# Substitutions at the Interface of a RIO1-Family Kinase and a Helical Minibinder

The surface covered here is a broad patch with two characters. One part is a run of helices that offers greasy side chains alongside scattered acidic and basic ones. The other is a polar edge of loops and strands, with exposed backbone and a few aromatic rings. The target is a RIO1 family regulatory kinase/ATPase from Escherichia, and the chain shown may be one domain of it. The binder is a minibinder of 66 residues. All the structures and binding results described below were computed by models; none was measured in a laboratory.

Target sequence: MIYPPPCIGRGLAGEVFKDPDNPGYVIKRYNKANSSDAQKECHLFNTYYGEGSAELFTEKEHTCLRMLEVPGVPLTRLSQFPENANKMFLDMIIDMGESKIIHGDLHMGNILFDEQNNRFWPIDFSNSYEHYYSLDKNSKLFVNEMADREFCSILKSLRENAISNI

Starting binder sequence: MSKKLEDLLEAYRNVNEDMSLEDLVRIARLVYLNPWDDFKPFRRKGKKKRKSAREIKEEFRRRPRR

A model of the two together, with the target as the first chain:
């Protein structure tokens, strides 16, 4: 008898499991110290992936977030990247910008390669921001510096590991 | 700096292996941190139509709940 699925991810805020009752969904169970973060993460996930993509609920006094299982394999687990990976990354960045979302913790482990759709998708909105242009000056400076470091690191990695038998 | 949106979108459309890492980061930051109200990159017809990111995300949501 197996009712809770194996943990498929773990972070500072909690653990993530596949939802056995809802195929194609995962559940993030928050640590009690981080339960106040769940509302924001739910809102941002729905903003990017669409209303109805995630919902909050409570189970045994834990705040939980059910959300779509975004398809793909983290970039950290690929032995080689698709051709034009840099362009695919920029496509993802444009899509996030259109949603007015700053990811806040972007790295190769938080980007999935969806081979079926040939796309990159971001995951883990636990550190994300909304409405960059509404931030105060110091927050904007911080976000700019963080974004530069994240983008440089990712684009360099994609270029260095973009092995194609062309 | 001049806001040459059309020039940046054209540079983005023509991204290639020879573009410097610095230029790629500049493009990414500009589109990410200062999104335009009307952000619709021009595309040439003549290839198989591909689903937009929005269309794909809608398909993720269409699965019935049980």

In the starting model, helix 2 of the binder lay along the target's helical face. Its Y32 sat among I93, M96, I102, A147 and F151, and its R29 formed a salt bridge with D148. Helix 3 covered the other edge, where A53, I56, K57 and F60 gathered around W121. Each candidate below is compared with the baseline, meaning the best design up to that point.

## R61L

Think of R61L, a substitution in helix 3 of the binder, as a neutral edit for predicted binding. The baseline remained the starting design. R61 had hydrogen-bonded through its side chain to the backbone of the target's Y49 and rested against G50. L61 could not make that hydrogen bond, but it touched G50 and S53. A likely reading is that the nonpolar contact made up for the lost polar one, at a site that seems not to depend on a positive charge.

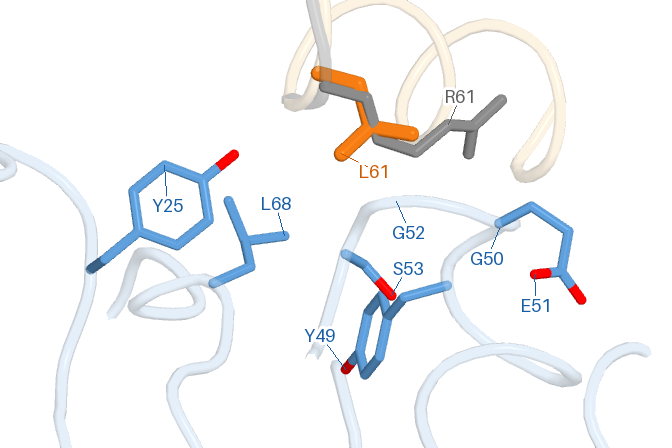
R61L in close-up, with the old side chain in gray, the new one in orange and target residues, including Y49, G50 and S53, in blue. These views use one predicted model apiece and draw its polar contacts as dashes; only those that persist from model to model count as bonds in the text.

## L33H

With L33H in place in helix 2, the binder plausibly binds the target about as well as before, according to the prediction. The baseline did not change. L33 had lain against the target's I102, Y132 and N144. H33 kept its contact with Y132, gave up I102 and hydrogen-bonded to N144. Histidine is more polar than leucine, and the surroundings here are mixed, so the new hydrogen bond may have offset the lost greasy contact.

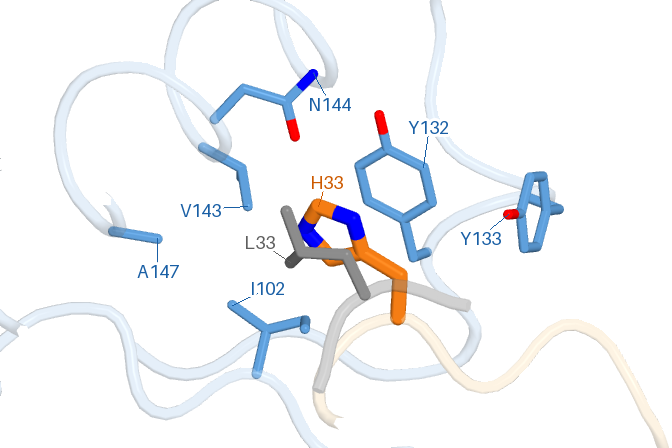
L33H in close-up, near target residues I102, Y132 and N144.

## R65K

R65K, in the loop near the binder's C-terminus, was predicted to leave the hold on the target as it was, and the baseline stood. R65 had touched the target's Y25 and formed a salt bridge with its E55. K65 kept the positive charge but lost both partners, coming only loosely near P23. Since the predicted result did not move, the salt bridge with E55 probably contributed little. A charge pair seen in a model is not always one that the binding depends on.

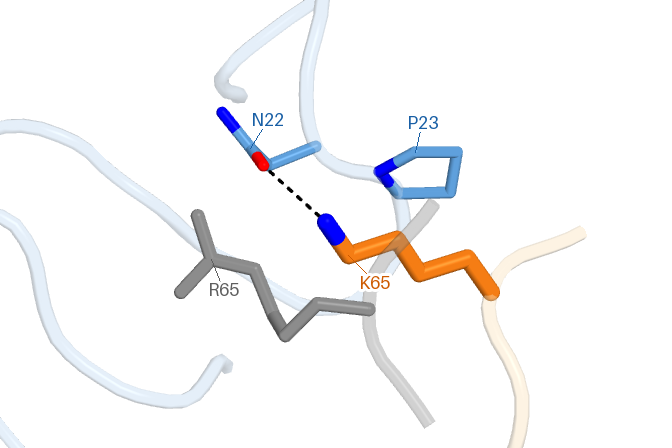
R65K in close-up, with the old binder laid onto the new pose, near target residues N22 and P23.

## V25I

Think of V25I, in the middle of helix 2, as another neutral edit by the model's estimate; the baseline was kept. V25 had rested on the target's D148, F151 and C152. I25 stayed against F151 and C152 but no longer touched D148. Both side chains are nonpolar and similar in size, which probably explains why the exchange was tolerated. A salt bridge between the binder's D37 and the target's K100 also appeared here, as it had with L33H and R65K, without any predicted gain.

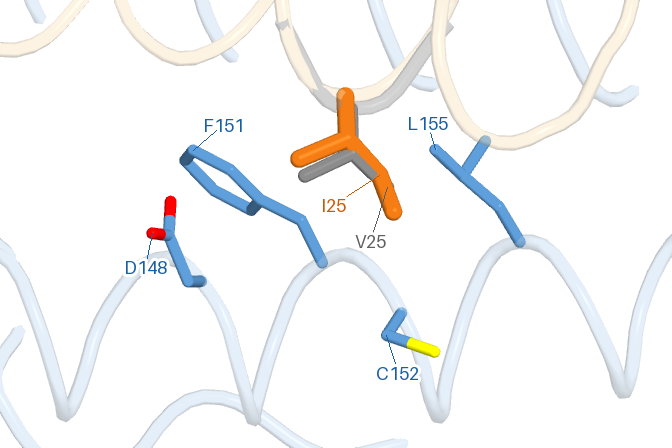
V25I in close-up, near target residues D148, F151 and C152.

## Y32G

With Y32G in place in helix 2, the binder plausibly binds the target far worse, in the model's judgment. The baseline was unchanged. Y32 had filled a pocket lined by the target's I93, M96, I102, A147 and F151, and its side chain had hydrogen-bonded to the backbone of H103. Glycine has no side chain to do either job. The model gave no placement of this variant that could be trusted, so its new contacts cannot be described. The likely cause is the loss of a large aromatic group from a greasy pocket.

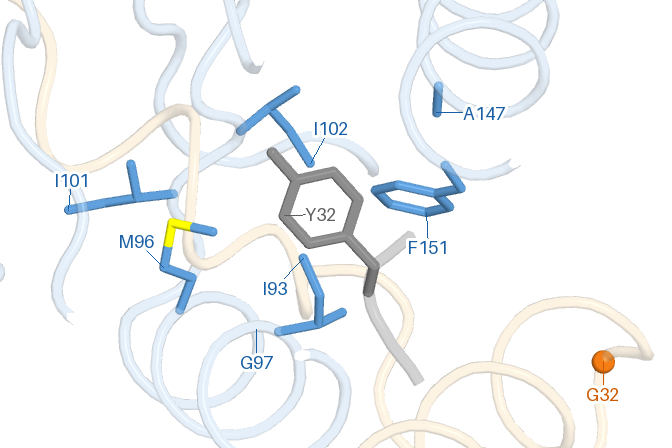
Y32G in close-up, with the variant laid onto the earlier design's pose, near target residues I93, M96, I102 and F151.

## F60I

F60I, in helix 3, left the binder's predicted hold on the target as it was, and the baseline carried on unaltered. F60 had touched the target's Y49, P71 and W121. I60 gave up the two aromatic neighbors, kept P71 and picked up L68. Isoleucine is smaller and not aromatic, but it is still nonpolar, which may be what this position chiefly needs.

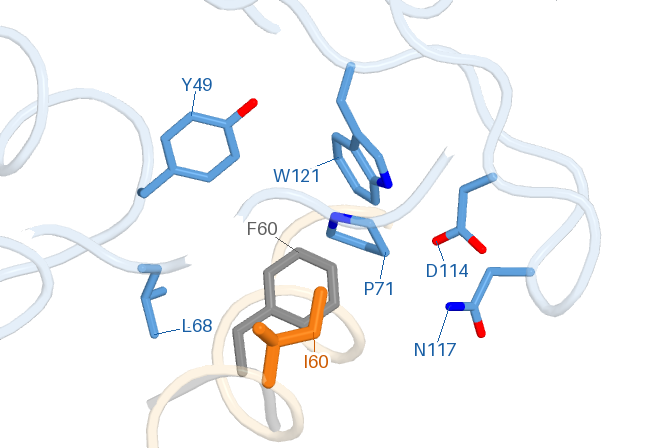
F60I in close-up, near target residues Y49, L68, P71 and W121.

## M19T + W36P

This candidate joined two loop substitutions, M19T just before helix 2 and W36P just after it. Think of the pair as a large upgrade to predicted binding. It became the new baseline, with both changes carried forward.

The direct contacts do not explain the gain. T19 made the same backbone hydrogen bond to the target's R159 that M19 had made, and position 36 had no steady contact with the target before or after. Elsewhere, the binder's L24 came against L155, I27 against L90, and the backbone of N16 hydrogen-bonded to N86, while a few other contacts were lost. One possibility is that proline, which restricts the backbone, steadied the loop. The two changes were never separated, so neither can be given the credit.

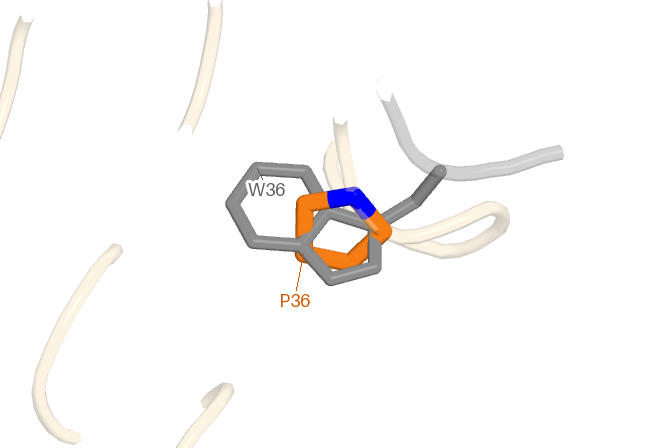
W36P in close-up, with no target residue close enough to be drawn.

## K51M

With K51M in place, in the loop leading into helix 3, the binder plausibly binds the target better, by the model's reckoning. The substitution was carried forward into a new baseline. The contact at this position did not change: K51 and M51 both hydrogen-bonded through the backbone to the target's R119. The side chain did change, from positively charged to uncharged. Removing a positive charge near the arginine may have helped, though the contacts do not prove it. The D37 to K100 salt bridge returned as well, but it had already appeared in candidates that showed no gain.

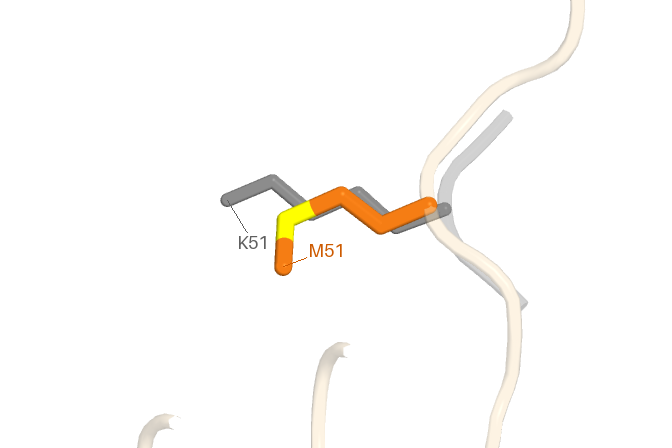
K51M in close-up, with no target residue close enough to be drawn.

## E17D

E17D, in the loop after helix 1, left the predicted hold on the target as it was relative to the new baseline, which was retained. E17 had only skimmed the target's N86 and R159. D17 did much the same, with N84 also nearby. Aspartate carries the same charge on a shorter side chain, so little change is unsurprising at such a lightly used position. The salt bridge between D37 and K100 disappeared here at no predicted cost.

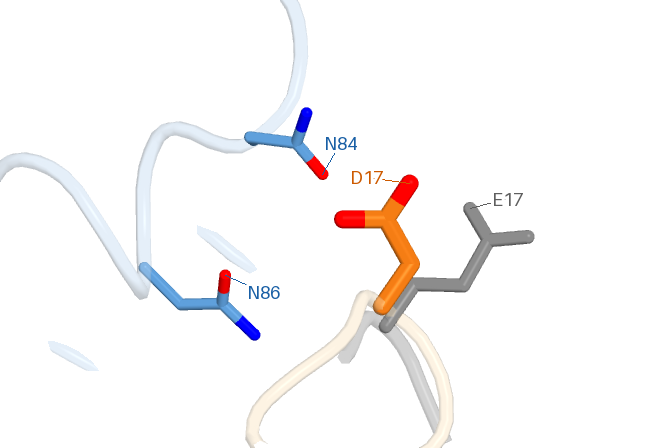
E17D in close-up, near target residues N84 and N86.

## Y32A

Think of Y32A as a severe downgrade to predicted binding. The baseline stayed in place. A32 still touched F151, but the contacts with the target's I93, M96, I102 and A147 were gone, as was the side-chain hydrogen bond to the backbone of H103. Some neighboring contacts, from the binder's L21, V25 and F42, were lost too. Together with Y32G, this suggests that a small side chain cannot replace the tyrosine. Neither variant separates the value of the ring from that of its hydroxyl.

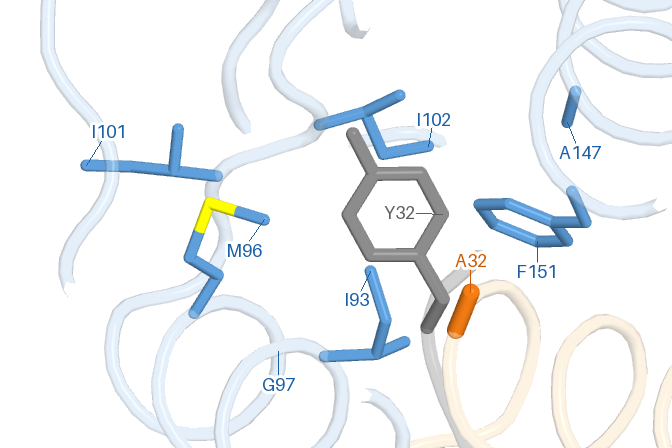
Y32A in close-up, near target residues I93, M96, I102, A147 and F151.

## L21V + V31I

Two substitutions in helix 2 were made together, L21V near its start and V31I further along. With both in place, the binder plausibly binds the target worse, as the model sees it, and the baseline was kept.

The contacts at these positions give little reason for the drop. V21 touched the same target residues as L21 had: C152, L155 and K156. I31 kept I94 and added I93. The D37 to K100 salt bridge was lost, but E17D had lost it without penalty. A side-chain hydrogen bond from the binder's R50 to the backbone of N118 went as well. Valine is smaller than leucine and may have filled its site less fully, but the pair was not tested apart.

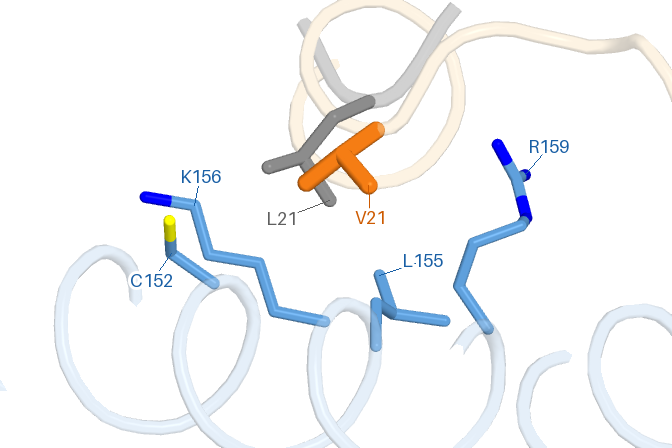
L21V in close-up, near target residues C152, L155, K156 and R159.

## I56E

I56E, in helix 3, left the binder's hold on the target as it was, so far as the model can tell, and the baseline was not replaced. I56 had rested on the target's N117, R119 and W121. E56 formed a salt bridge with R119 and still touched W121. Pairing opposite charges probably compensated for the lost nonpolar contact. Contacts nearby also shifted, with some gained and others lost.

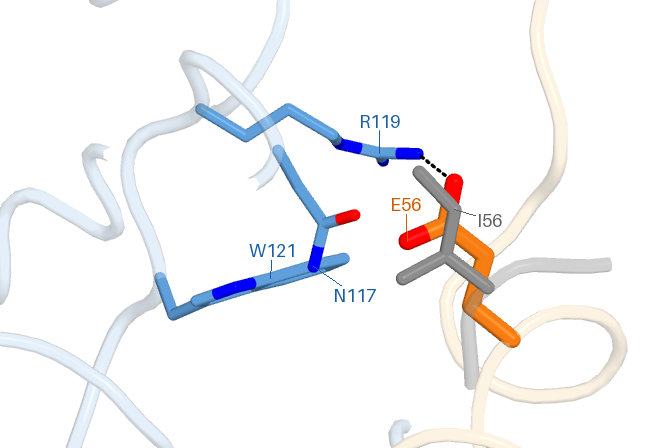
I56E in close-up, near target residues N117, R119 and W121.

## S20E

Think of S20E, in the loop just before helix 2, as neutral for predicted binding; the baseline held. S20 had come only lightly near the target's R159, and E20 did no more. Glutamate could in principle pair with arginine, but the model showed no salt bridge. That may be why the added charge brought no benefit.

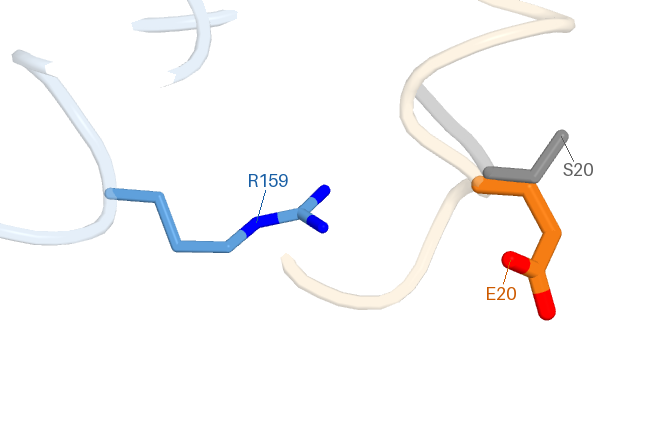
S20E in close-up, near target residue R159.

## A53P

With A53P in place in helix 3, the binder plausibly binds the target better, again as a prediction. The substitution was carried forward, and this candidate became the baseline. A53 had touched W121, whereas P53 reached Y48, Y49, D95 and W121. The binder's R50 also formed a salt bridge with D95, and R54 hydrogen-bonded to the backbone of T47. Proline has a larger nonpolar side chain than alanine, which probably suits a site beside aromatic residues. Some contacts elsewhere were lost, including one between V25 and D148.

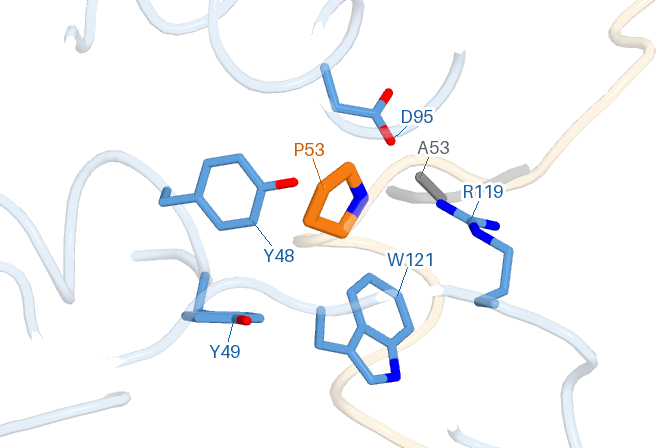
A53P in close-up, near target residues Y48, Y49, D95 and W121.

## R13S + I56E

This candidate brought back I56E on the new baseline and added R13S in helix 1. The pair left the predicted hold on the target much looser, and the baseline was kept.

Position 13 had no steady contact with the target before or after. E56 hydrogen-bonded to N117 but now sat near D114, which carries the same negative charge, and it made no salt bridge with R119. P53 also lost its contacts with Y48 and D95. Repulsion from D114 may have contributed. I56E alone had been neutral on an earlier baseline, so the blame could lie with R13S, the changed surroundings or the combination.

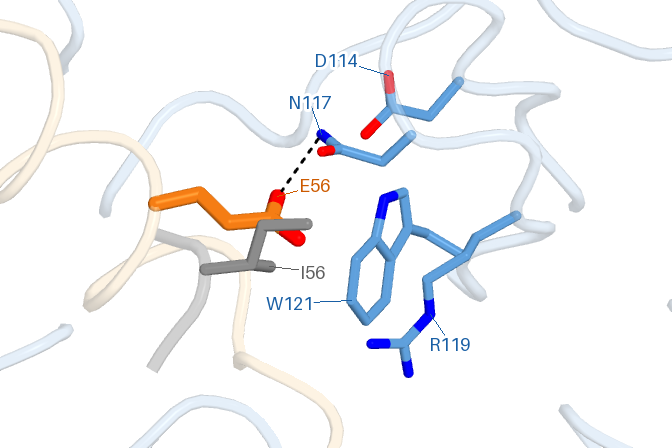
I56E in close-up, with the old binder laid onto the new pose, near target residues D114, N117, R119 and W121.

## F39P

Think of F39P, in the loop after helix 2, as a large downgrade to predicted binding; the baseline was not displaced. F39 had rested against the target's I94. P39 lost that contact and lay near E98 instead. The binder's Y12 and F42 both came away from D91, and P41 from I94. A probable reason is that proline, smaller and not aromatic, could not replace phenylalanine beside a greasy isoleucine.

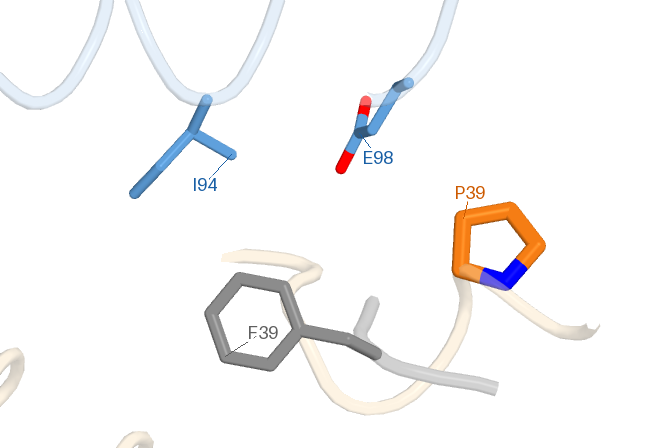
F39P in close-up, near target residues I94 and E98.

## The final design

The best design was the A53P candidate, which carries M19T, W36P, K51M and A53P. It was predicted to bind far better than the starting design, and its modeled interface was a confident one.

Final binder sequence: MSKKLEDLLEAYRNVNEDTSLEDLVRIARLVYLNPPDDFKPFRRKGKKKRMSPREIKEEFRRRPRR

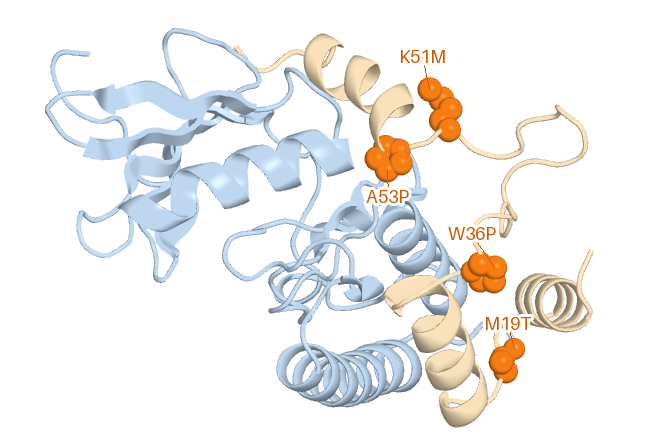
The whole final complex, with the target in pale blue, the binder in pale orange and the side chains that differ from the start shown as orange spheres.

## What this target wants from a binder

The predictions favor a large aromatic side chain at position 32, set among I93, M96, I102, A147 and F151 of the target. Tyrosine served there, and both glycine and alanine were predicted to be far worse. Position 39 also appears to favor an aromatic group against I94, though proline was the only alternative tried.

Along the rest of helix 2, nonpolar side chains suit the target's F151, C152 and L155. Position 25 accepted valine or isoleucine. Leucine at 21 and valine at 31 are the safer choices, since changing both together was predicted to hurt. Position 33 tolerated either leucine or histidine.

On the other edge, the predictions favor proline at 53, beside Y48, Y49 and W121, and a nonpolar residue at 60. Methionine was favored over lysine at 51, near R119. Isoleucine is the cautious choice at 56: glutamate was neutral once, but it was part of a much weaker pair when it sat near D114. Threonine at 19 and proline at 36 are best kept together, because only the pair was tested.

The main things to avoid are shrinking the side chain at 32, replacing the phenylalanine at 39 with proline, and placing a negative charge near D114. Positions 17, 20, 61 and 65 tolerated the changes tried, so they offer room to adjust other properties. Nor should every modeled salt bridge be prized: those to E55 and K100 could be lost with no predicted penalty.